The starting design is an 89-residue helical minibinder that lies against the helices of the flagellar protein FliT from Laribacter hongkongensis. All structures and binding effects here are computed, not measured.

Target: MAMSEPVHELHSVLRQLEAWLNSSGEDVSQLEAALTRYSEQAALLADLLEQDSVPADQLSGLAELHQRVFALMQSRHADLAHQLSSERQVTRIQRAYGG

Starting design: NEEEFSFFSPLIELLEIIGESYVENGDEEPKEKLKKALKIAAEMEKEARKNPKKYNKFQLKMYEAYAEKNGSSKEIEKIIKALKKKIKK

Co-folded model of the target and the binder:
């Protein structure tokens, strides 16, 4: 049984996004490429689902990765927001002492 | 308050705060590095708004299949509920 090509490609793209999110985030070209491929393959998968069913096992596996990437995006945002807030607090203290 | 599920919303927020972090660290061209990625994510959100049945339906089918196989959580149920609401429109 072969995996549907858009399902396989989306799985690959989501792993690419996951790798980027776990990295330093400095290689934005990798992110751009992943987003472009996601857009293309999501449209194809949506078309397949309108025409015919994709096996539920393939969708379940894709959803697991999709949710994990979503949670990782939220976690990375929260971590960096906290780090930036802490850096701004240090700057405020330095200004007060400098006054 | 009804929350919409948008897969790329936290990515957009992350990219915006990465840009702020670049400025705090003295990077000279932070906005240009992120501009294309932000544009692509925004265009995907816009496309999903134009054709909600197409894009939200495939995500709904994915999460329903996951929940059926593995059981649901409060977060998964919230996503499913939000997607069903968007498809209704």
């Amino acid at each position: 049984m072969a995996m549907s090509e858009p399902v396989h490609e989306l799985h690959s793209v989501l792993r690419q996004l996951e790798a980027w999110l776990n990295s330093s985030g400095e290689d934005v070209s990798q992110l751009e490429a992943a987003l472009t491929r996601y857009s293309e393959q999501a449209a194809l998968l949506a078309d397949l689902l309108e025409q015919d069913s994709v096996p539920a096992d393939q969708l379940s596996g894709l959803a697991e990765l999709h949710q994990r990437v979503f949670a990782l995006m939220q976690s990375r945002h929260a971590d960096l927001a906290h780090q930036l807030s802490s850096e701004r607090q240090v700057t405020r203290i330095q200004r007060a002492y400098g006054g | 308050n009804e929350e919409e599920f948008s897969f790329f919303s936290p990515l957009i927020e992350l990219l915006e705060i990465i840009g702020e972090s670049y400025v705090e660290n003295g990077d000279e061209e932070p906005k240009e590095k992120l501009k294309k990625a932000l544009k692509i994510a925004a265009e995907m959100e816009k496309e999903a708004r134009k054709n909600p049945k197409k894009y939200n339906k495939f995500q709904l089918k994915m999460y329903e299949a996951y929940a059926e196989k593995n059981g649901s959580s409060k977060e998964i149920e919230k996503i499913i509920k939000a997607l069903k609401k968007k498809i209704k429109k």

The binder's opening loop and helix 1 follow the target from Phe70 to Arg88. Helix 2 covers target Leu31 and Leu35, and helix 3 spans target Ala42 to Gln67. Each trial makes substitutions in the current lead, initially this design, and is compared with it.

With Phe7Asp+Ala37Val, the binder is predicted to grip the target worse. Phe7, in the opening loop, sits among target Leu14, Tyr38, His66, Val69, Phe70 and Met73, whereas aspartate only grazes His66. Val37 in helix 2 keeps its contact with target Leu31 and adds Glu32. Trading a ring for a small charged group in a largely nonpolar pocket is the likelier cost.

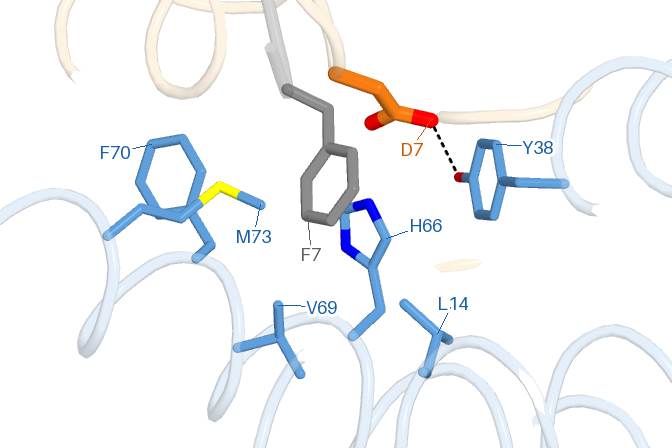
Phe7Asp beside target Leu14, Tyr38, His66, Val69, Phe70 and Met73, with the old side chain gray, the new one orange and target residues blue. Here and below, any dashes link polar atoms that lie close in one sampled model; the text goes by what most predictions agree on, which may be fewer bonds.

With Gly19Ile+Ser21Lys+Met62Lys applied, predicted binding is greatly reduced. No reliable bound arrangement emerges, so the new contacts are unknown. Gly19 and Ser21 in helix 1 have little contact to lose, but Met62 in helix 3 rests on target Leu62, Ala63 and His66, where burying a charge could be costly.

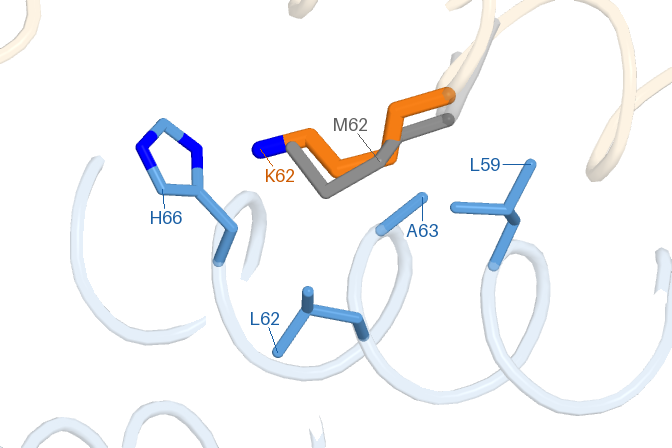
Met62Lys with target Leu59, Leu62, Ala63 and His66.

Carrying Phe58Ala+Met62Leu, the binder is expected to attach less firmly. Leucine preserves methionine's contacts at position 62. Phe58 in helix 3 covers target Ala42, Leu45, Ala46 and Leu49, while alanine reaches only Ala46, so the exposed hydrophobic patch probably explains the decline.

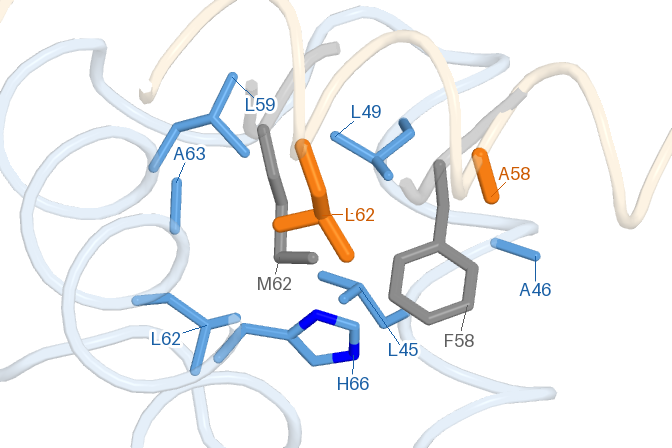
Met62Leu and Phe58Ala with target Leu45, Ala46, Leu49, Leu62, Ala63 and His66.

With Tyr63Phe+Ala65Gly+Asn70Glu, all in helix 3, the modelled grip is worse. Without its hydroxyl, residue 63 loses the hydrogen bond to target His66 and lies against Gln67 and Phe70. Glycine gives up alanine's packing on target Leu59 and Ser60, and Glu70 brings a negative charge near target Glu64. Any of these could contribute.

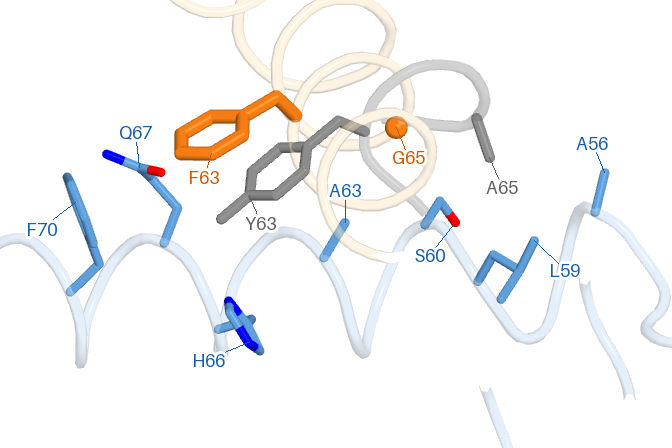
Tyr63Phe and Ala65Gly with target Leu59, Ser60, His66, Gln67 and Phe70.

With Glu13Arg+Leu15Val+Glu24Met applied to helix 1, computed binding is sharply reduced. Arg13 still lies against target His77, but the shorter Val15 nearly loses target Leu31. Met24 touches target Glu87 and Arg88 yet cannot form glutamate's salt bridge to Arg88. These two losses are the more plausible causes.

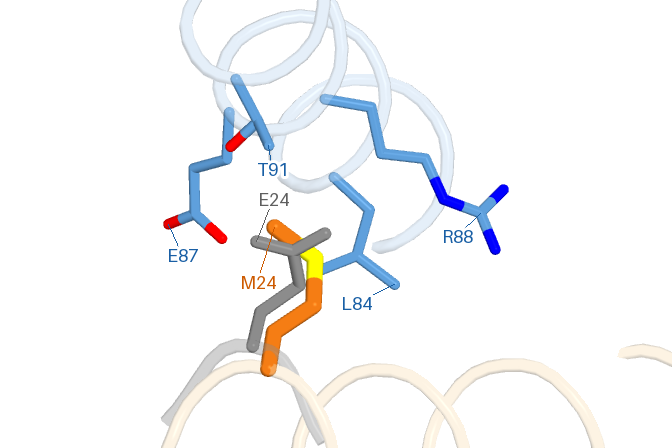
Glu24Met with target Leu84, Glu87, Arg88 and Thr91.

Carrying Glu13Tyr+Leu14Asn, the binder is predicted to attach far less firmly. Tyr13 retains the contact with target His77. In helix 1, binder Leu14 packs against target Arg76 and His77; asparagine hydrogen-bonds to His77 but lets go of Arg76, and binder Ile17 slips off His77. The polar bond apparently cannot replace the nonpolar packing.

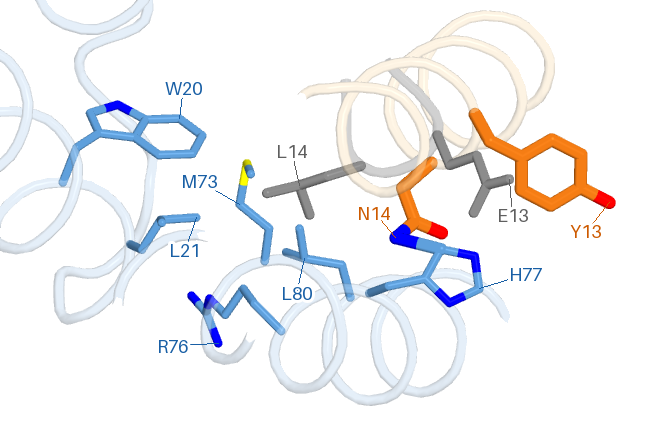
Leu14Asn and Glu13Tyr with target Met73, Arg76, His77 and Leu80.

With Phe7Tyr+Leu14Val+Glu75Lys, the binder is expected to grip worse. Tyr7 hydrogen-bonds to target His66 and keeps Phe70, but loses the rest of the pocket, suggesting that even an added hydroxyl fits poorly. Val14 keeps leucine's partners and adds target Trp20 and Leu80. Position 75 in helix 4 loses only glancing contacts.

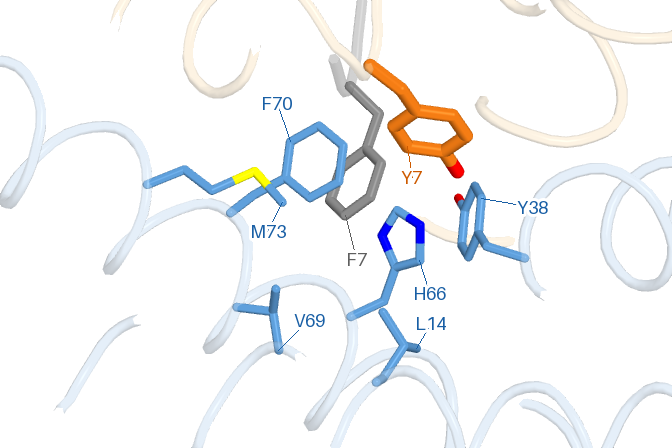
Phe7Tyr with target Leu14, Tyr38, His66, Val69, Phe70 and Met73.

With Tyr55Trp+Phe58Met applied, binding is predicted to be reduced. Residue 55 in helix 3 shifts from target Ala43 to Tyr38 and Ala42, while Met58 reaches the same residues as phenylalanine. Binder Phe8 and Leu15 lose target Leu35 and Leu31, respectively. The larger ring may unsettle the fit, or methionine may fill its patch less well.

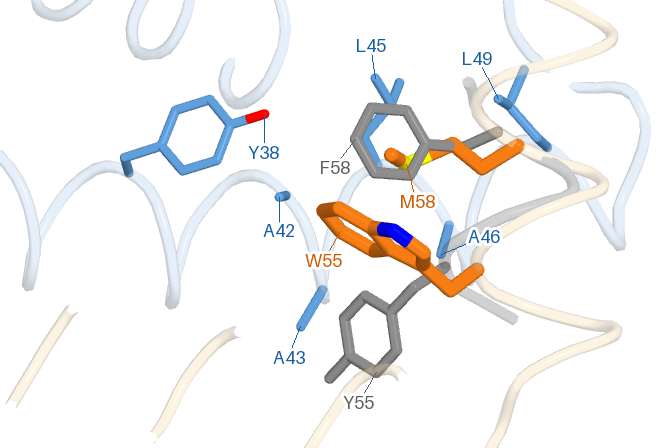
Phe58Met and Tyr55Trp with target Tyr38, Ala42, Ala43, Leu45, Ala46 and Leu49.

Carrying Leu14Asp+Glu20Lys, the modelled binder attaches less firmly. Like asparagine, Asp14 hydrogen-bonds to target His77 and loses Arg76, although it also touches Leu80. Reversing the charge at position 20 in helix 1 removes a salt bridge to target Arg88. Both substitutions may cost something.

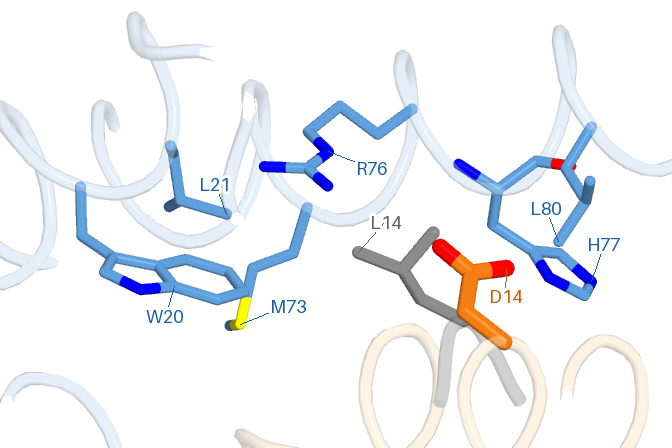
Leu14Asp with target Met73, Arg76, His77 and Leu80.

With Ser6Gly+Glu13Lys, the binder is predicted to grip better. Loop residue 6 still only brushes target Phe70, and residue 13 still rests on target His77. Elsewhere, binder Lys69 gains a salt bridge to target Asp57 and binder Tyr66 reaches target Ser60, while binder Lys54 loses its bridge to target Asp47. The contacts do not clearly explain the gain. Both substitutions are carried forward in the current lead.

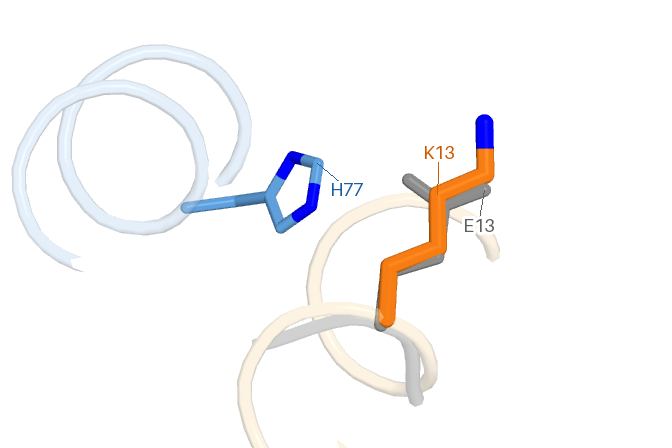
Glu13Lys with target His77.

With Met62Tyr+Asn70Gln applied, expected binding is greatly reduced. The complex can no longer be modelled with confidence. Asn70 only skims target Ser60, whereas Met62 fits among target Leu59, Leu62, Ala63 and His66. A rigid ring with a polar tip may not suit a site that accommodates methionine and leucine.

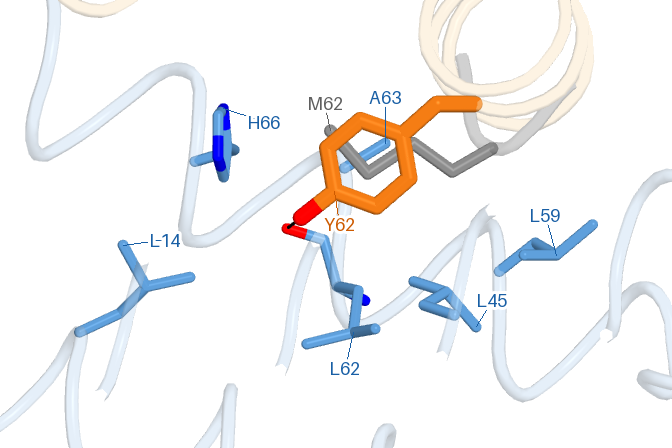
Met62Tyr with target Leu45, Leu59, Leu62, Ala63 and His66.

Carrying Glu24Tyr+Lys61Gln, the binder is computed to attach less firmly. Gln61 in helix 3 keeps lysine's contact with target Leu49. Tyr24 spreads over target Leu84, Glu87, Arg88 and Thr91 and hydrogen-bonds to the Glu87 backbone, but the Arg88 salt bridge is gone. Binder Phe5 and Phe7 also lose target Phe70. Broader contact at position 24 seems not to offset these losses.

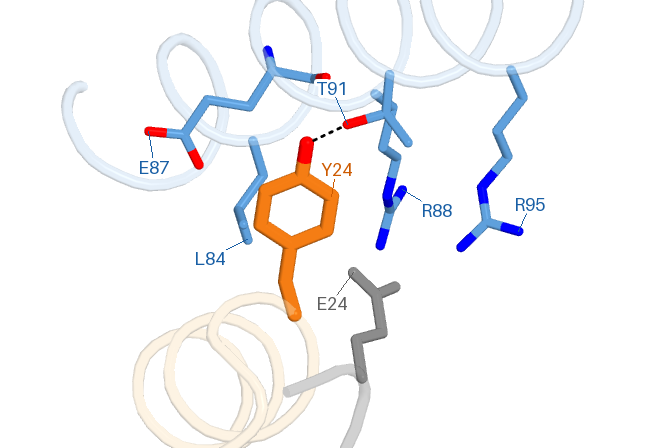
Glu24Tyr with target Leu84, Glu87, Arg88 and Thr91.

With Phe8Lys+Leu14Val+Lys69Arg, the predicted grip is much worse. The binder finds no dependable placement. Valine at 14 has already proved compatible with a bound model, and arginine keeps the charge that pairs with target Asp57. Suspicion therefore falls on Lys8, which puts a charge in helix 1 where phenylalanine lay against target Leu35 and Tyr38.

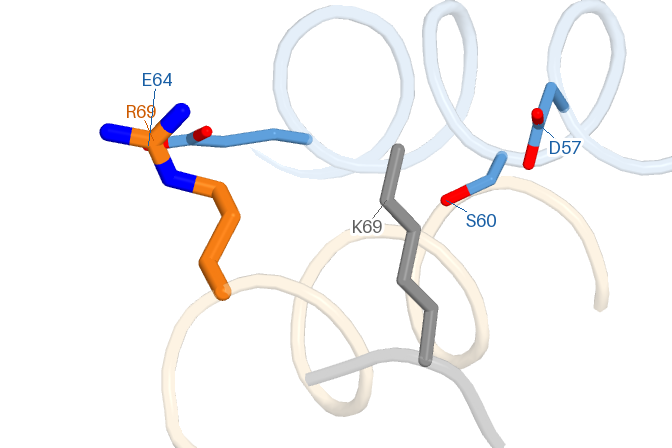
Lys69Arg, laid onto the earlier design's pose, with target Asp57, Ser60 and Glu64.

With Glu24Ile+Tyr63Met applied, modelled binding is reduced. Ile24 exchanges the salt bridge to target Arg88 for contact with Leu84. Met63 only grazes target Gln67, giving up tyrosine's packing on Ala63 and its hydrogen bonds to His66 and the Gln67 backbone. Both positions lose polar partners, which likely matters.

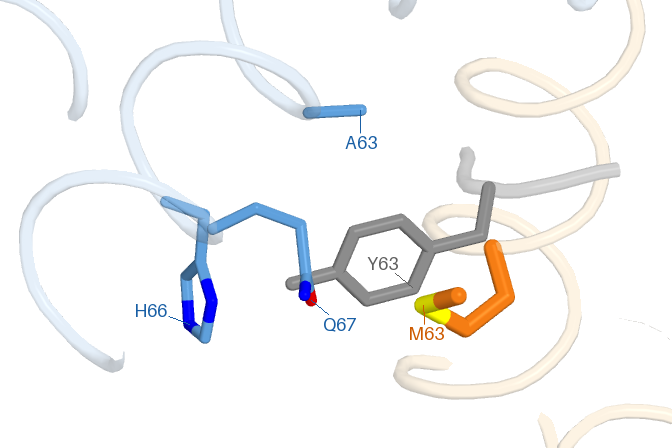
Tyr63Met with target Ala63, His66 and Gln67.

Carrying Lys33Ile+Met62Asn+Tyr63His, the binder is expected to attach much less firmly. Its position on the target becomes uncertain. Lys33 in helix 2 touches only target Val28, so the changes in helix 3 seem more consequential. Asparagine is short and polar for the leucine-lined site of Met62, and histidine lacks the reach of Tyr63.

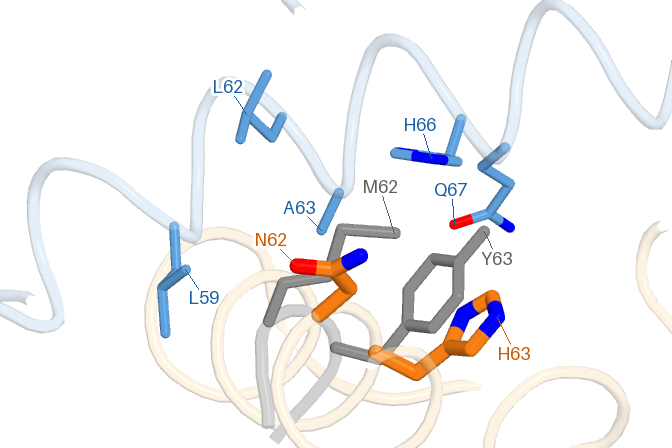
Met62Asn and Tyr63His with target Leu59, Leu62, Ala63, His66 and Gln67.

With Lys33Glu+Ile40Val+Phe58Glu, the computed grip is far worse. No trustworthy complex results. Besides reversing a charge beside target Val28, this trial shortens the helix 2 side chain resting on target Leu35. It also puts a carboxylate where Phe58 meets target Tyr38, Ala42 and Leu45, probably the harshest mismatch.

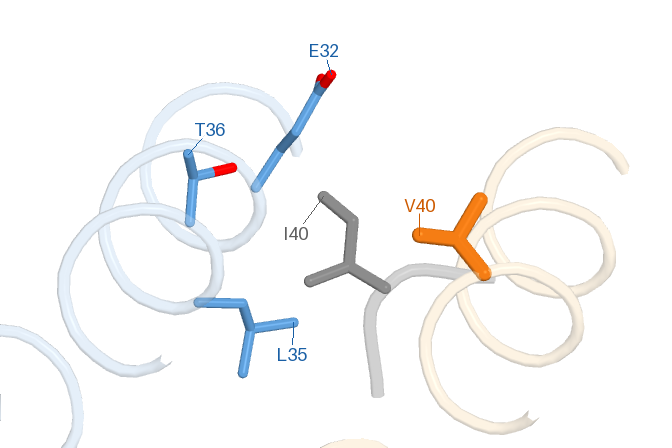
Ile40Val, laid onto the earlier design's pose, with target Glu32, Leu35 and Thr36.

With Glu3Phe+Ser21Tyr+Lys69Glu applied, predicted binding is enhanced. Positions 3 and 21 previously had no steady target contact. Phe3 in the loop now takes over target Phe70 from binder Phe5, and Tyr21 lies across target Leu80, Gln83, Leu84 and Glu87, hydrogen-bonding to Gln83. Glu69 in helix 3 trades the bridge to target Asp57 for a hydrogen bond to Ser60, and binder Lys54 regains target Asp47. The added ring contacts plausibly help, though no substitution is tested alone. All three are carried forward.

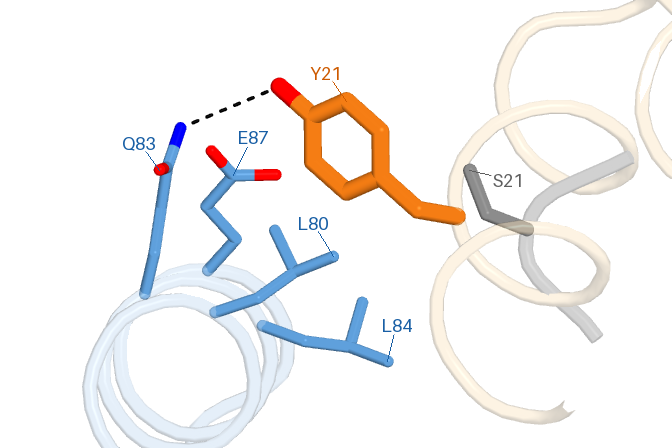
Ser21Tyr with target Leu80, Gln83, Leu84 and Glu87.

The best design overall carries Glu3Phe+Ser6Gly+Glu13Lys+Ser21Tyr+Lys69Glu. Its interface is modelled with confidence, and it is predicted to bind far better than the start.

Final design: NEFEFGFFSPLIKLLEIIGEYYVENGDEEPKEKLKKALKIAAEMEKEARKNPKKYNKFQLKMYEAYAEENGSSKEIEKIIKALKKKIKK

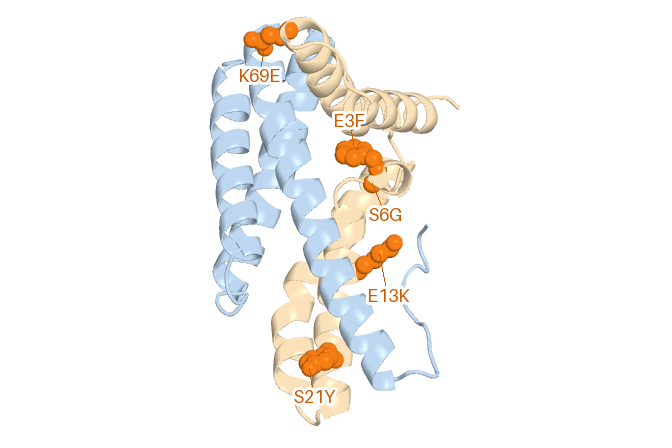
The whole final complex, with the target pale blue, the binder pale orange and side chains that differ from the start as orange spheres.

Because substitutions come in groups, preferences at single positions remain inferences. The predictions favor a hydrophobic core on the binder: Phe7 in the pocket between target Tyr38 and Met73, Phe8 on Leu35 and Tyr38, and Phe58 on the patch around Leu45. They also favor leucine at binder positions 14 and 15, and a flexible nonpolar side chain such as methionine at 62.

Around this core, they favor binder Tyr63 hydrogen-bonding to target His66 and Gln67, and glutamates at binder positions 20 and 24 facing target Arg88. Aromatic rings at binder positions 3 and 21, together with Gly6, Lys13 and Glu69, accompany the predicted gains. The models argue against putting charged or small polar groups in the core, shrinking its side chains, adding a tyrosine at 7 or 62, or giving up the Arg88 salt bridges for extra packing.